Biochemist: The target is an anti-sigma factor antagonist from Anaerotignum: MELKFLKRNRTLIIKIDGEIDHHTCEVLRGETDRAFEKMGGKNIIFRMGGVSFMDSSGIGAIIGRYKNIQRLGGRIAVAEANERVEQIFRLSAMQSLIPSFPNIDLALEYVEGGKN

The starting binder is a nanobody, numbered sequentially along its chain: QVQLQESGGGLVQTGGSLRLSCKASGRTSRIILVAWSRQAPGKQREFVASIFWILDLTYYSGSVKGRFTVSRDNAKETVYLQMNDLKPEDSAVYYCAAGLRIRASDPPGSFDYWGRGTQVTVSS

Modelled complex:
Amino acid sequence: MELKFLKRNRTLIIKIDGEIDHHTCEVLRGETDRAFEKMGGKNIIFRMGGVSFMDSSGIGAIIGRYKNIQRLGGRIAVAEANERVEQIFRLSAMQSLIPSFPNIDLALEYVEGGKN
Amino acid sequence: QVQLQESGGGLVQTGGSLRLSCKASGRTSRIILVAWSRQAPGKQREFVASIFWILDLTYYSGSVKGRFTVSRDNAKETVYLQMNDLKPEDSAVYYCAAGLRIRASDPPGSFDYWGRGTQVTVSS
Repeated sequence: MELKFLKRNRTLIIKIDGEIDHHTCEVLRGETDRAFEKMGGKNIIFRMGGVSFMDSSGIGAIIGRYKNIQRLGGRIAVAEANERVEQIFRLSAMQSLIPSFPNIDLALEYVEGGKN
Repeated sequence: QVQLQESGGGLVQTGGSLRLSCKASGRTSRIILVAWSRQAPGKQREFVASIFWILDLTYYSGSVKGRFTVSRDNAKETVYLQMNDLKPEDSAVYYCAAGLRIRASDPPGSFDYWGRGTQVTVSS
């Protein structure tokens, strides 16, 4: 698993490539929390176009960040997710809390604008 | 590869309770969540509740929050929907569905994760 971080305004953008499983989800959680705190961000976008595998541990790591973002009055979104990831979020109705967007520009409009 | 069977539906009076079961069989180790949805005649299917397998993380629609509880029993590979304080507008066919782990190498459309449904009818 490879992680890349980019800050734009008050949004931490996290690019995830590879597999998110029991072992790698702890790294994802720790590095995301450290980067978010250090950068002083408010919002999070997960770029998931390079994710090849994700189990319950991986889903939990993403959803678990929702509580932290909610406390700060920020927003969380997913970008570039494949159809399988979108289906899981739709089936669970998590997309109302963590929406999915086809590209990073739309995700940025959502998390920073408060309007479409 | 995953089969789901709902049970526990029936006729109950307003204010009553029912517990629905969704038993999973087959390759259940692939399941990461189970969701309950419902569909009344002439209406679109709507989300009711969900539970994620490993974290027991639950989510409810606004119309059922505080009245319905989703839970699971891993030993029986079964998810439950406890429905309390039932109202006539809760009348519907209730479906369970399984969300499977994501793997890029899996064939598209190889997952059939919906049950056949169980009828719940709430009388005035």

Structural biologist: Every structure and binding effect here is computed rather than measured.

Biochemist: Binder Tyr59, in CDR2, rests against target Ala93, Met94 and Leu97 and hydrogen-bonds to Ser96. Is the Tyr59Lys design going to bind worse?

Structural biologist: No, it is predicted to bind about equally, so the starting design remains the baseline. The nanobody shifts, and the lysine lies against target Arg90 and Leu91. The new contacts may offset those lost.

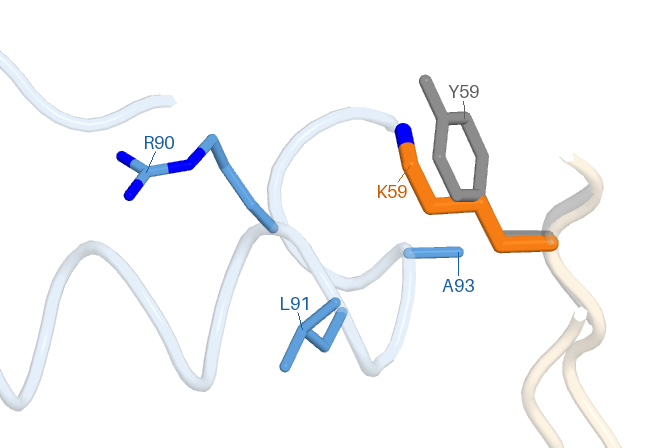
Tyr59Lys near target Arg90, Leu91 and Ala93, with the old binder laid onto the new pose (old side chain gray, new orange, target blue). Throughout, dashed lines are the polar contacts of just the one model drawn; the description keeps to bonds found in a majority of the models.

Biochemist: Binder Leu33, in CDR1, contacts target Ile88, Leu91 and Ser92. I only have budget for designs that improve binding. Does Leu33Tyr qualify?

Structural biologist: It doesn't; predicted binding is flat. The tyrosine keeps only target Ile88, while a shifted pose brings binder Phe47 against target Leu91, perhaps compensating.

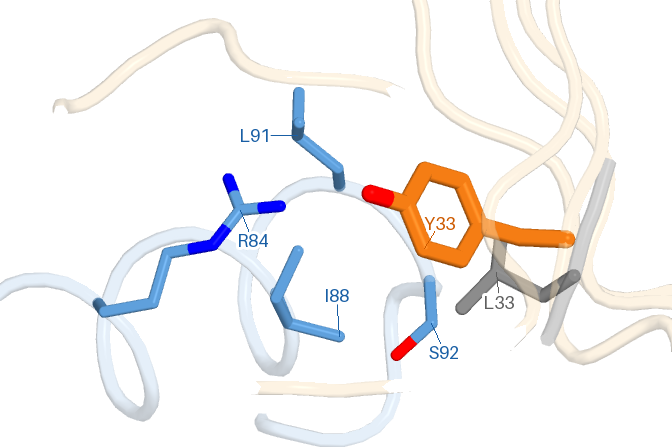
Leu33Tyr with target Arg84, Ile88, Leu91 and Ser92.

Biochemist: Binder Ile102, in CDR3, sits among target Met54, Arg84, Val85 and Ile88, and its backbone hydrogen-bonds to that of Met54. Should Ile102Asn be considered a downgrade?

Structural biologist: Yes, a large predicted downgrade, with no reliable binding pose. Asparagine's polar amide is probably a poor match for these largely hydrophobic surroundings.

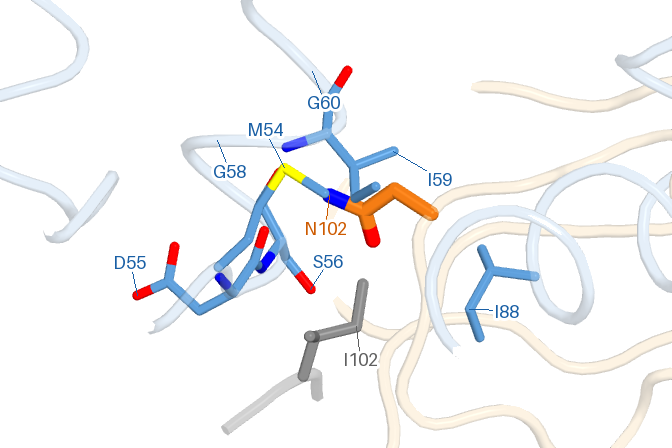
Ile102Asn laid onto the earlier pose, near target Met54, Asp55, Ile59 and Ile88.

Biochemist: In CDR1, binder Ser29 has no consistent target contact, and Ile31 only grazes target Ser56. What would you expect Ser29Asp with Ile31Leu to do to binding?

Structural biologist: Probably strengthen it, and this design becomes the baseline. Neither residue gains a contact, but the pose shifts. Binder Phe47 meets target Leu91, binder Ser50 hydrogen-bonds to that leucine's backbone, and binder Ile54 reaches target Ile59, while some other contacts disappear. The reseating may explain the gain, though similar shifts earlier bring none, and neither substitution can be credited alone.

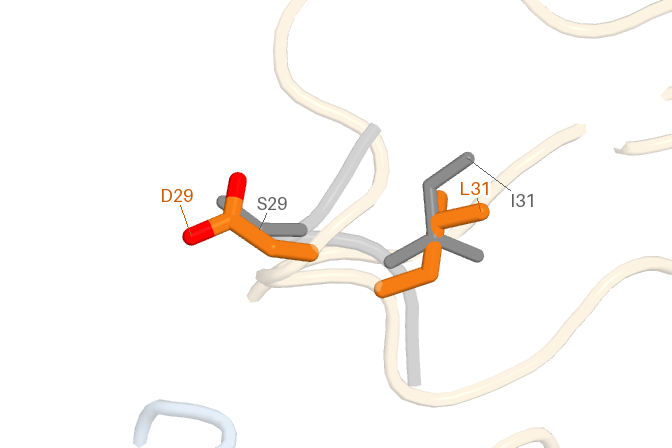
Ser29Asp and Ile31Leu, with the old binder laid onto the new pose and no target residue close enough to draw.

Biochemist: Binder Arg30, also in CDR1, just brushes target Ser56. Is Arg30Ser likely to strengthen binding?

Structural biologist: No, it is predicted to be neutral, so the arginine stays. Serine makes the same glancing contact, suggesting that the long, charged side chain adds little.

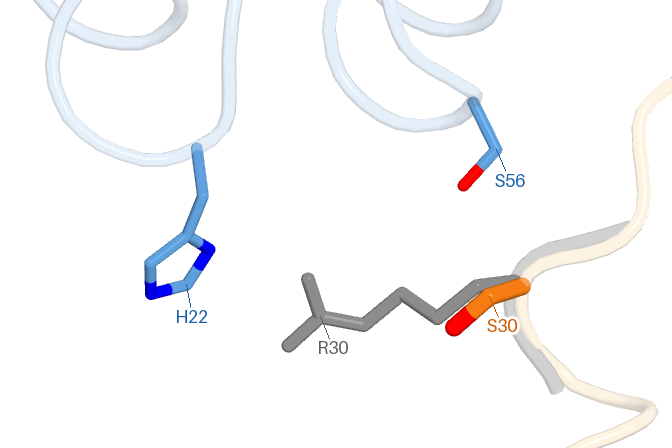
Arg30Ser with target His22 and Ser56.

Biochemist: In CDR3, binder Leu100 skims target Asp55 and Ser56, while binder Ala104 sits against target Ser52, their backbones hydrogen-bonded. Suppose Leu100Met and Ala104Gly are introduced together. What happens to binding?

Structural biologist: It is expected to weaken greatly. The methionine reaches target Ile88, but the glycine loses the hydrogen bond and almost all contact with target Ser52. Glycine's flexibility may loosen the loop, although either substitution could be responsible.

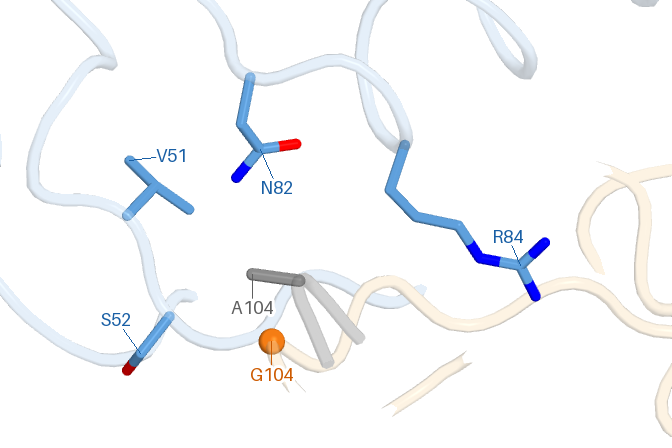
Ala104Gly with target Val51, Ser52, Asn82 and Arg84.

Biochemist: Binder Arg103, in CDR3, lies against target Phe53. Is the Arg103Tyr design going to bind worse?

Structural biologist: Yes, far worse in the prediction. Tyrosine still meets target Phe53, so the contacts don't explain the drop. Arginine's positive charge or flexibility may matter beside that aromatic ring.

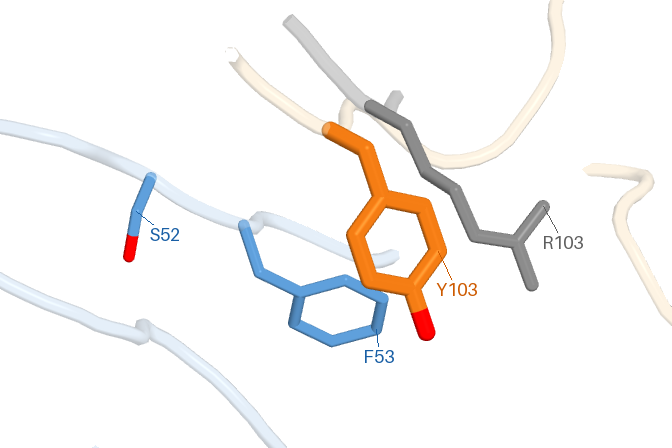
Arg103Tyr with target Ser52 and Phe53.

Biochemist: Binder Pro108, in CDR3, has only marginal contact with target Glu83 and Gln87. Does Pro108Glu qualify for my budget?

Structural biologist: It doesn't; predicted binding falls sharply, and the nanobody cannot be placed with confidence. Proline restricts the backbone and may hold the loop in shape. A glutamate could also be repelled by target Glu83.

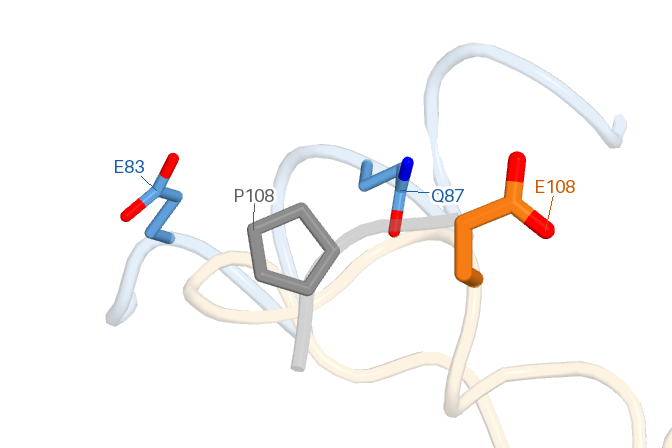
Pro108Glu laid onto the earlier pose, near target Glu83 and Gln87.

Biochemist: Ile102Phe replaces the binder isoleucine nestled among target Met54, Arg84, Val85 and Ile88. Should we consider it a downgrade from the baseline?

Structural biologist: Yes, a steep downgrade as modelled. Phenylalanine keeps those neighbours and the backbone hydrogen bond. Elsewhere, binder Arg101 gains target Asp55 and binder Ile54 loses target Ile59. Taken with the asparagine result, this suggests that the site needs isoleucine's shape as well as its hydrophobicity.

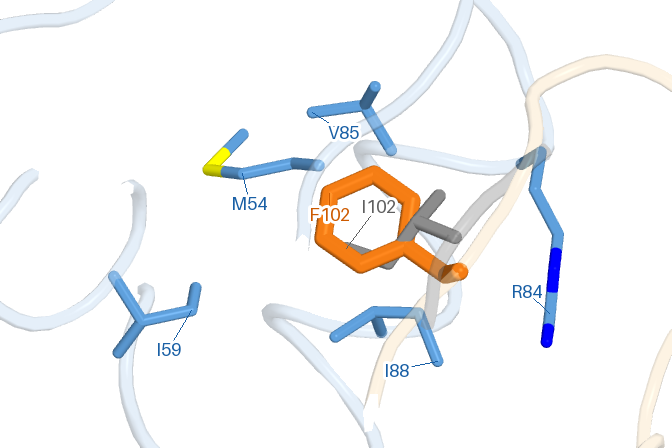
Ile102Phe with target Met54, Ile59, Arg84, Val85 and Ile88.

Biochemist: Binder Ile54, in CDR2, touches target Ile59. What would you expect Ile54Pro to do to binding, if anything?

Structural biologist: I expect it to strengthen binding, and the substitution joins the baseline. The proline rests on target Ile63 instead, a turn further along the helix. Its ring may steady the CDR2 loop while still offering a nonpolar surface.

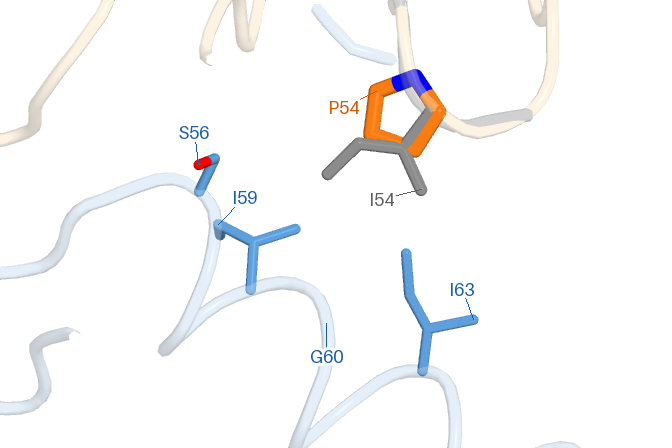
Ile54Pro with target Ser56, Ile59, Gly60 and Ile63.

Biochemist: Binder Ala104 contacts target Ser52 and pairs with its backbone. Is Ala104Val likely to strengthen binding?

Structural biologist: No, it is predicted to weaken it greatly. Valine keeps both interactions, but others rearrange. Binder Leu100 gains target Ile88 and Leu91, and binder Arg103 forms a salt bridge with target Glu19. Meanwhile, binder Ile32, Phe52 and Asp106 lose target Asp55, Met94 and Arg84, respectively. The cost may lie in those indirect losses.

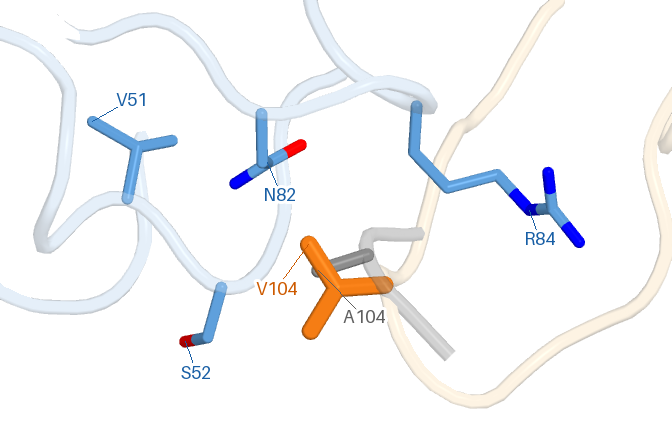
Ala104Val with target Val51, Ser52, Asn82 and Arg84.

Biochemist: Binder Arg101, in CDR3, leans on target Phe53. Suppose Arg101His is introduced. What happens to binding?

Structural biologist: The prediction shows little change, and the baseline stands. Histidine also lies against target Phe53, so this contact apparently doesn't require arginine.

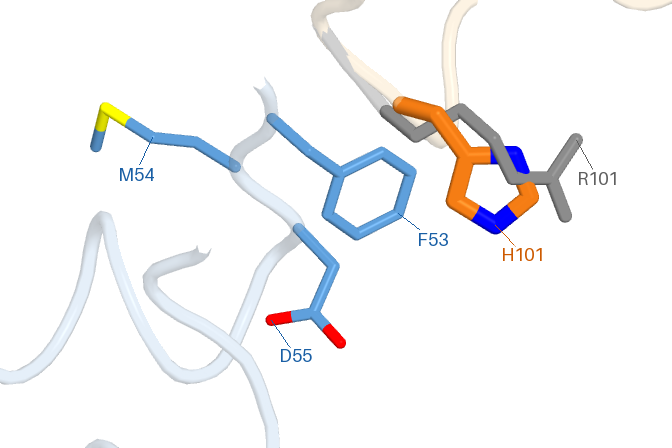
Arg101His with target Phe53, Met54 and Asp55.

Biochemist: Binder Asp106, in CDR3, sits against target Arg84. Is the Asp106Trp design going to bind worse?

Structural biologist: Yes, predicted binding is far worse, and no dependable pose emerges. A small, negative side chain plausibly suits the positive arginine, whereas tryptophan removes the charge and adds considerable bulk.

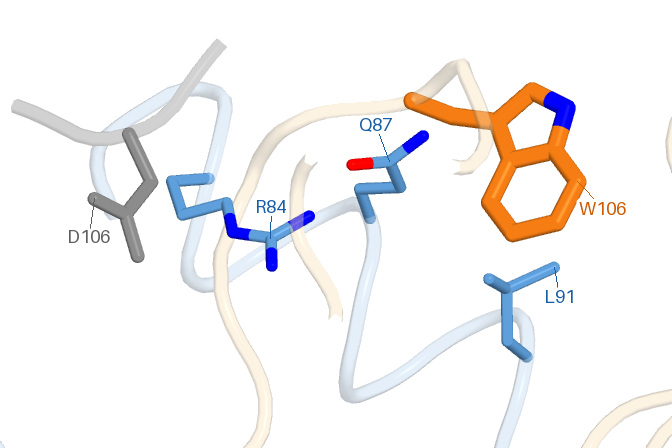
Asp106Trp laid onto the earlier pose, near target Arg84, Gln87 and Leu91.

Biochemist: Binder Leu100 grazes target Asp55 and Ser56, and binder Ile102 occupies the patch around target Met54, Val85 and Ile88. Does Leu100Lys with Ile102Arg qualify as an improvement worth paying for?

Structural biologist: It doesn't; computed binding drops steeply, with no trustworthy pose. The substitutions aren't tested separately, but placing a positive charge in a hydrophobic patch beside target Arg84 is a likely cause, consistent with the other replacements of binder Ile102.

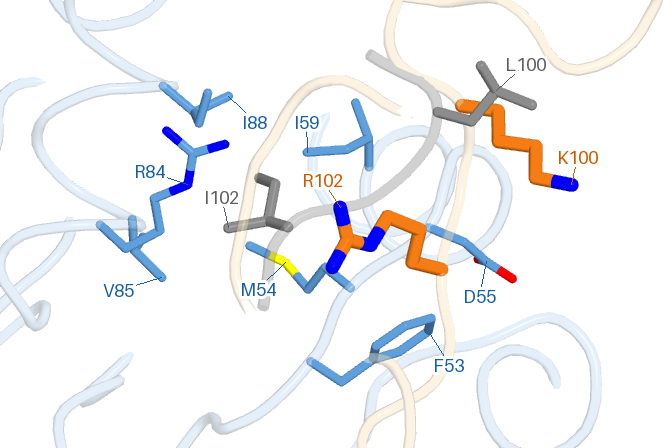
Leu100Lys and Ile102Arg laid onto the earlier pose, near target Met54, Asp55, Arg84, Val85 and Ile88.

Biochemist: Binder Gly99, in CDR3, makes no lasting contact with the target. Should Gly99Leu be considered a downgrade?

Structural biologist: No, a predicted upgrade, and it is carried into the baseline. The leucine reaches target Ile88, probably extending the hydrophobic contact that binder Ile102 makes there. Replacing glycine may also make the loop less floppy.

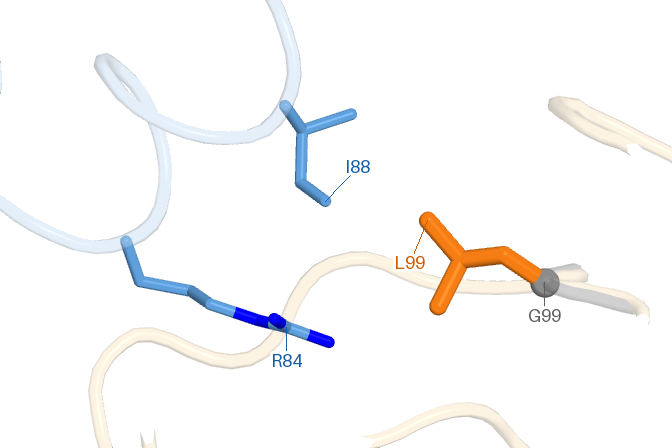
Gly99Leu with target Arg84 and Ile88.

Biochemist: Binder Ala104 still lies against target Ser52, backbone bonded to backbone. What would you expect Ala104Ile to do to binding?

Structural biologist: Probably nothing, going by the prediction, so alanine stays. Isoleucine keeps those interactions and adds target Asn82. Size alone therefore can't explain valine's poor result. The baseline now contains Leu99, which might make the loop more tolerant, but the contacts don't settle it.

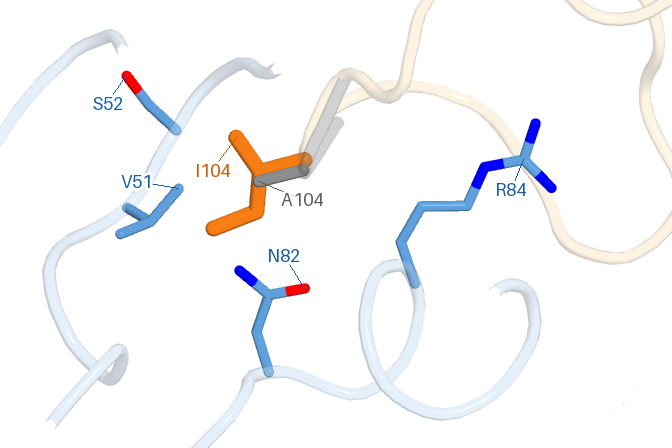
Ala104Ile with target Val51, Ser52, Asn82 and Arg84.

Biochemist: In the current pose, binder Tyr59 contacts target Arg90 and Leu91, and binder Arg101 contacts target Phe53. Is Tyr59Arg with Arg101Lys likely to strengthen binding?

Structural biologist: No, the pair is predicted to weaken it. Both residues keep their partners, and the new arginine hydrogen-bonds to the backbone of target Arg90, but binder Ile102 loses target Arg84. That loss may outweigh the added bond. Each position tolerates a different substitution in an earlier design, so the blame is hard to assign.

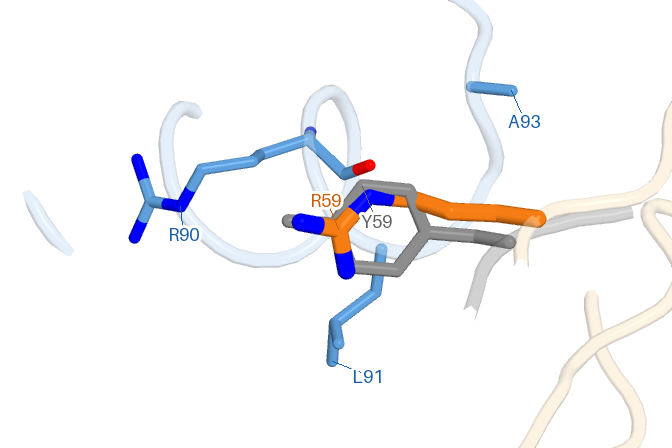
Tyr59Arg with target Arg90, Leu91 and Ala93.

Biochemist: Binder Ser110, in CDR3, hydrogen-bonds to target Arg84 through both backbone and side chain, while binder Arg30 brushes target Ser56. Suppose Arg30Ser and Ser110Ala are introduced. What happens to binding?

Structural biologist: Little change is expected, and neither is kept. Binder Ser30 still skims target Ser56, and the alanine retains only the backbone bond to target Arg84. The hydroxyl of binder Ser110 therefore seems dispensable.

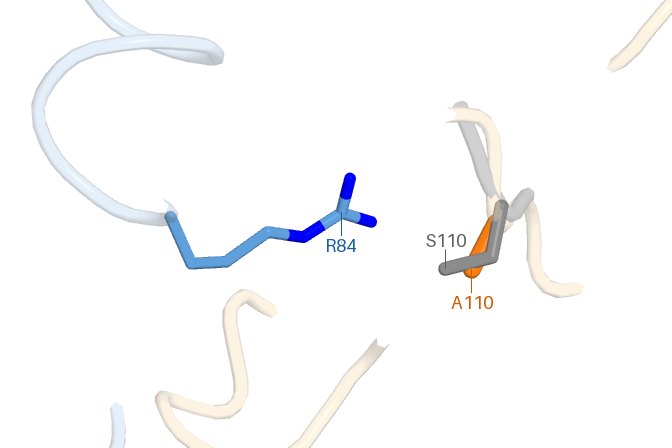
Ser110Ala with target Arg84.

Biochemist: Which design comes out best overall?

Structural biologist: The one carrying Ser29Asp, Ile31Leu, Ile54Pro and Gly99Leu. It has a confidently modelled interface and is predicted to bind far better than the starting design: QVQLQESGGGLVQTGGSLRLSCKASGRTDRLILVAWSRQAPGKQREFVASIFWPLDLTYYSGSVKGRFTVSRDNAKETVYLQMNDLKPEDSAVYYCAALLRIRASDPPGSFDYWGRGTQVTVSS

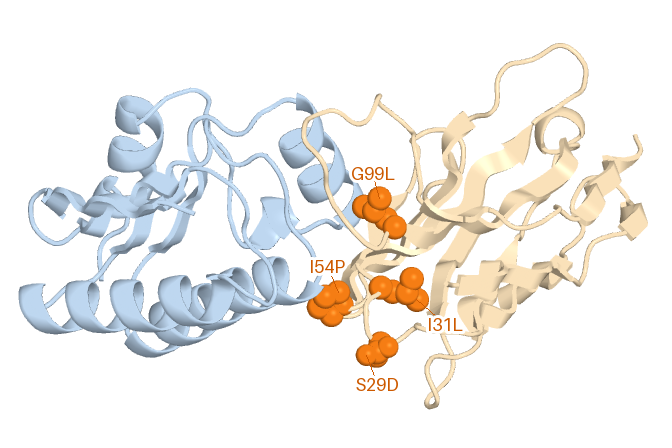
The whole final complex, with the target pale blue, the binder pale orange and the side chains that differ from the start as orange spheres.

Biochemist: So what does this target want from a binder?

Structural biologist: The predictions favor a CDR3 whose backbone pairs with target Met54 and Ser52 through binder positions 102 and 104. Binder Ile102 fits the neighbouring hydrophobic patch better than any replacement tried, and binder Leu99 adds contact with target Ile88. They also favor keeping binder Arg103 against target Phe53, the small, acidic binder Asp106 beside target Arg84, and Pro108 in the binder's loop.

Outside CDR3, they favor nonpolar contact with the target's helices. Binder Phe52, Pro54 and Leu55 gather around target Ile63, while binder Leu33, Phe47 and Tyr59 surround target Leu91. Binder Asp29 and Leu31 help as a pair, apparently indirectly, and binder positions 30, 33, 59, 101 and 110 accept some change without gain.

The predictions argue against polar, charged or aromatic residues at binder position 102, and against tyrosine at 103, tryptophan at 106 or glutamate at 108. Alanine is the safest choice at 104. Extra contacts alone are a poor guide, since designs that gain a salt bridge or hydrogen bond while losing packing elsewhere can be predicted to bind worse.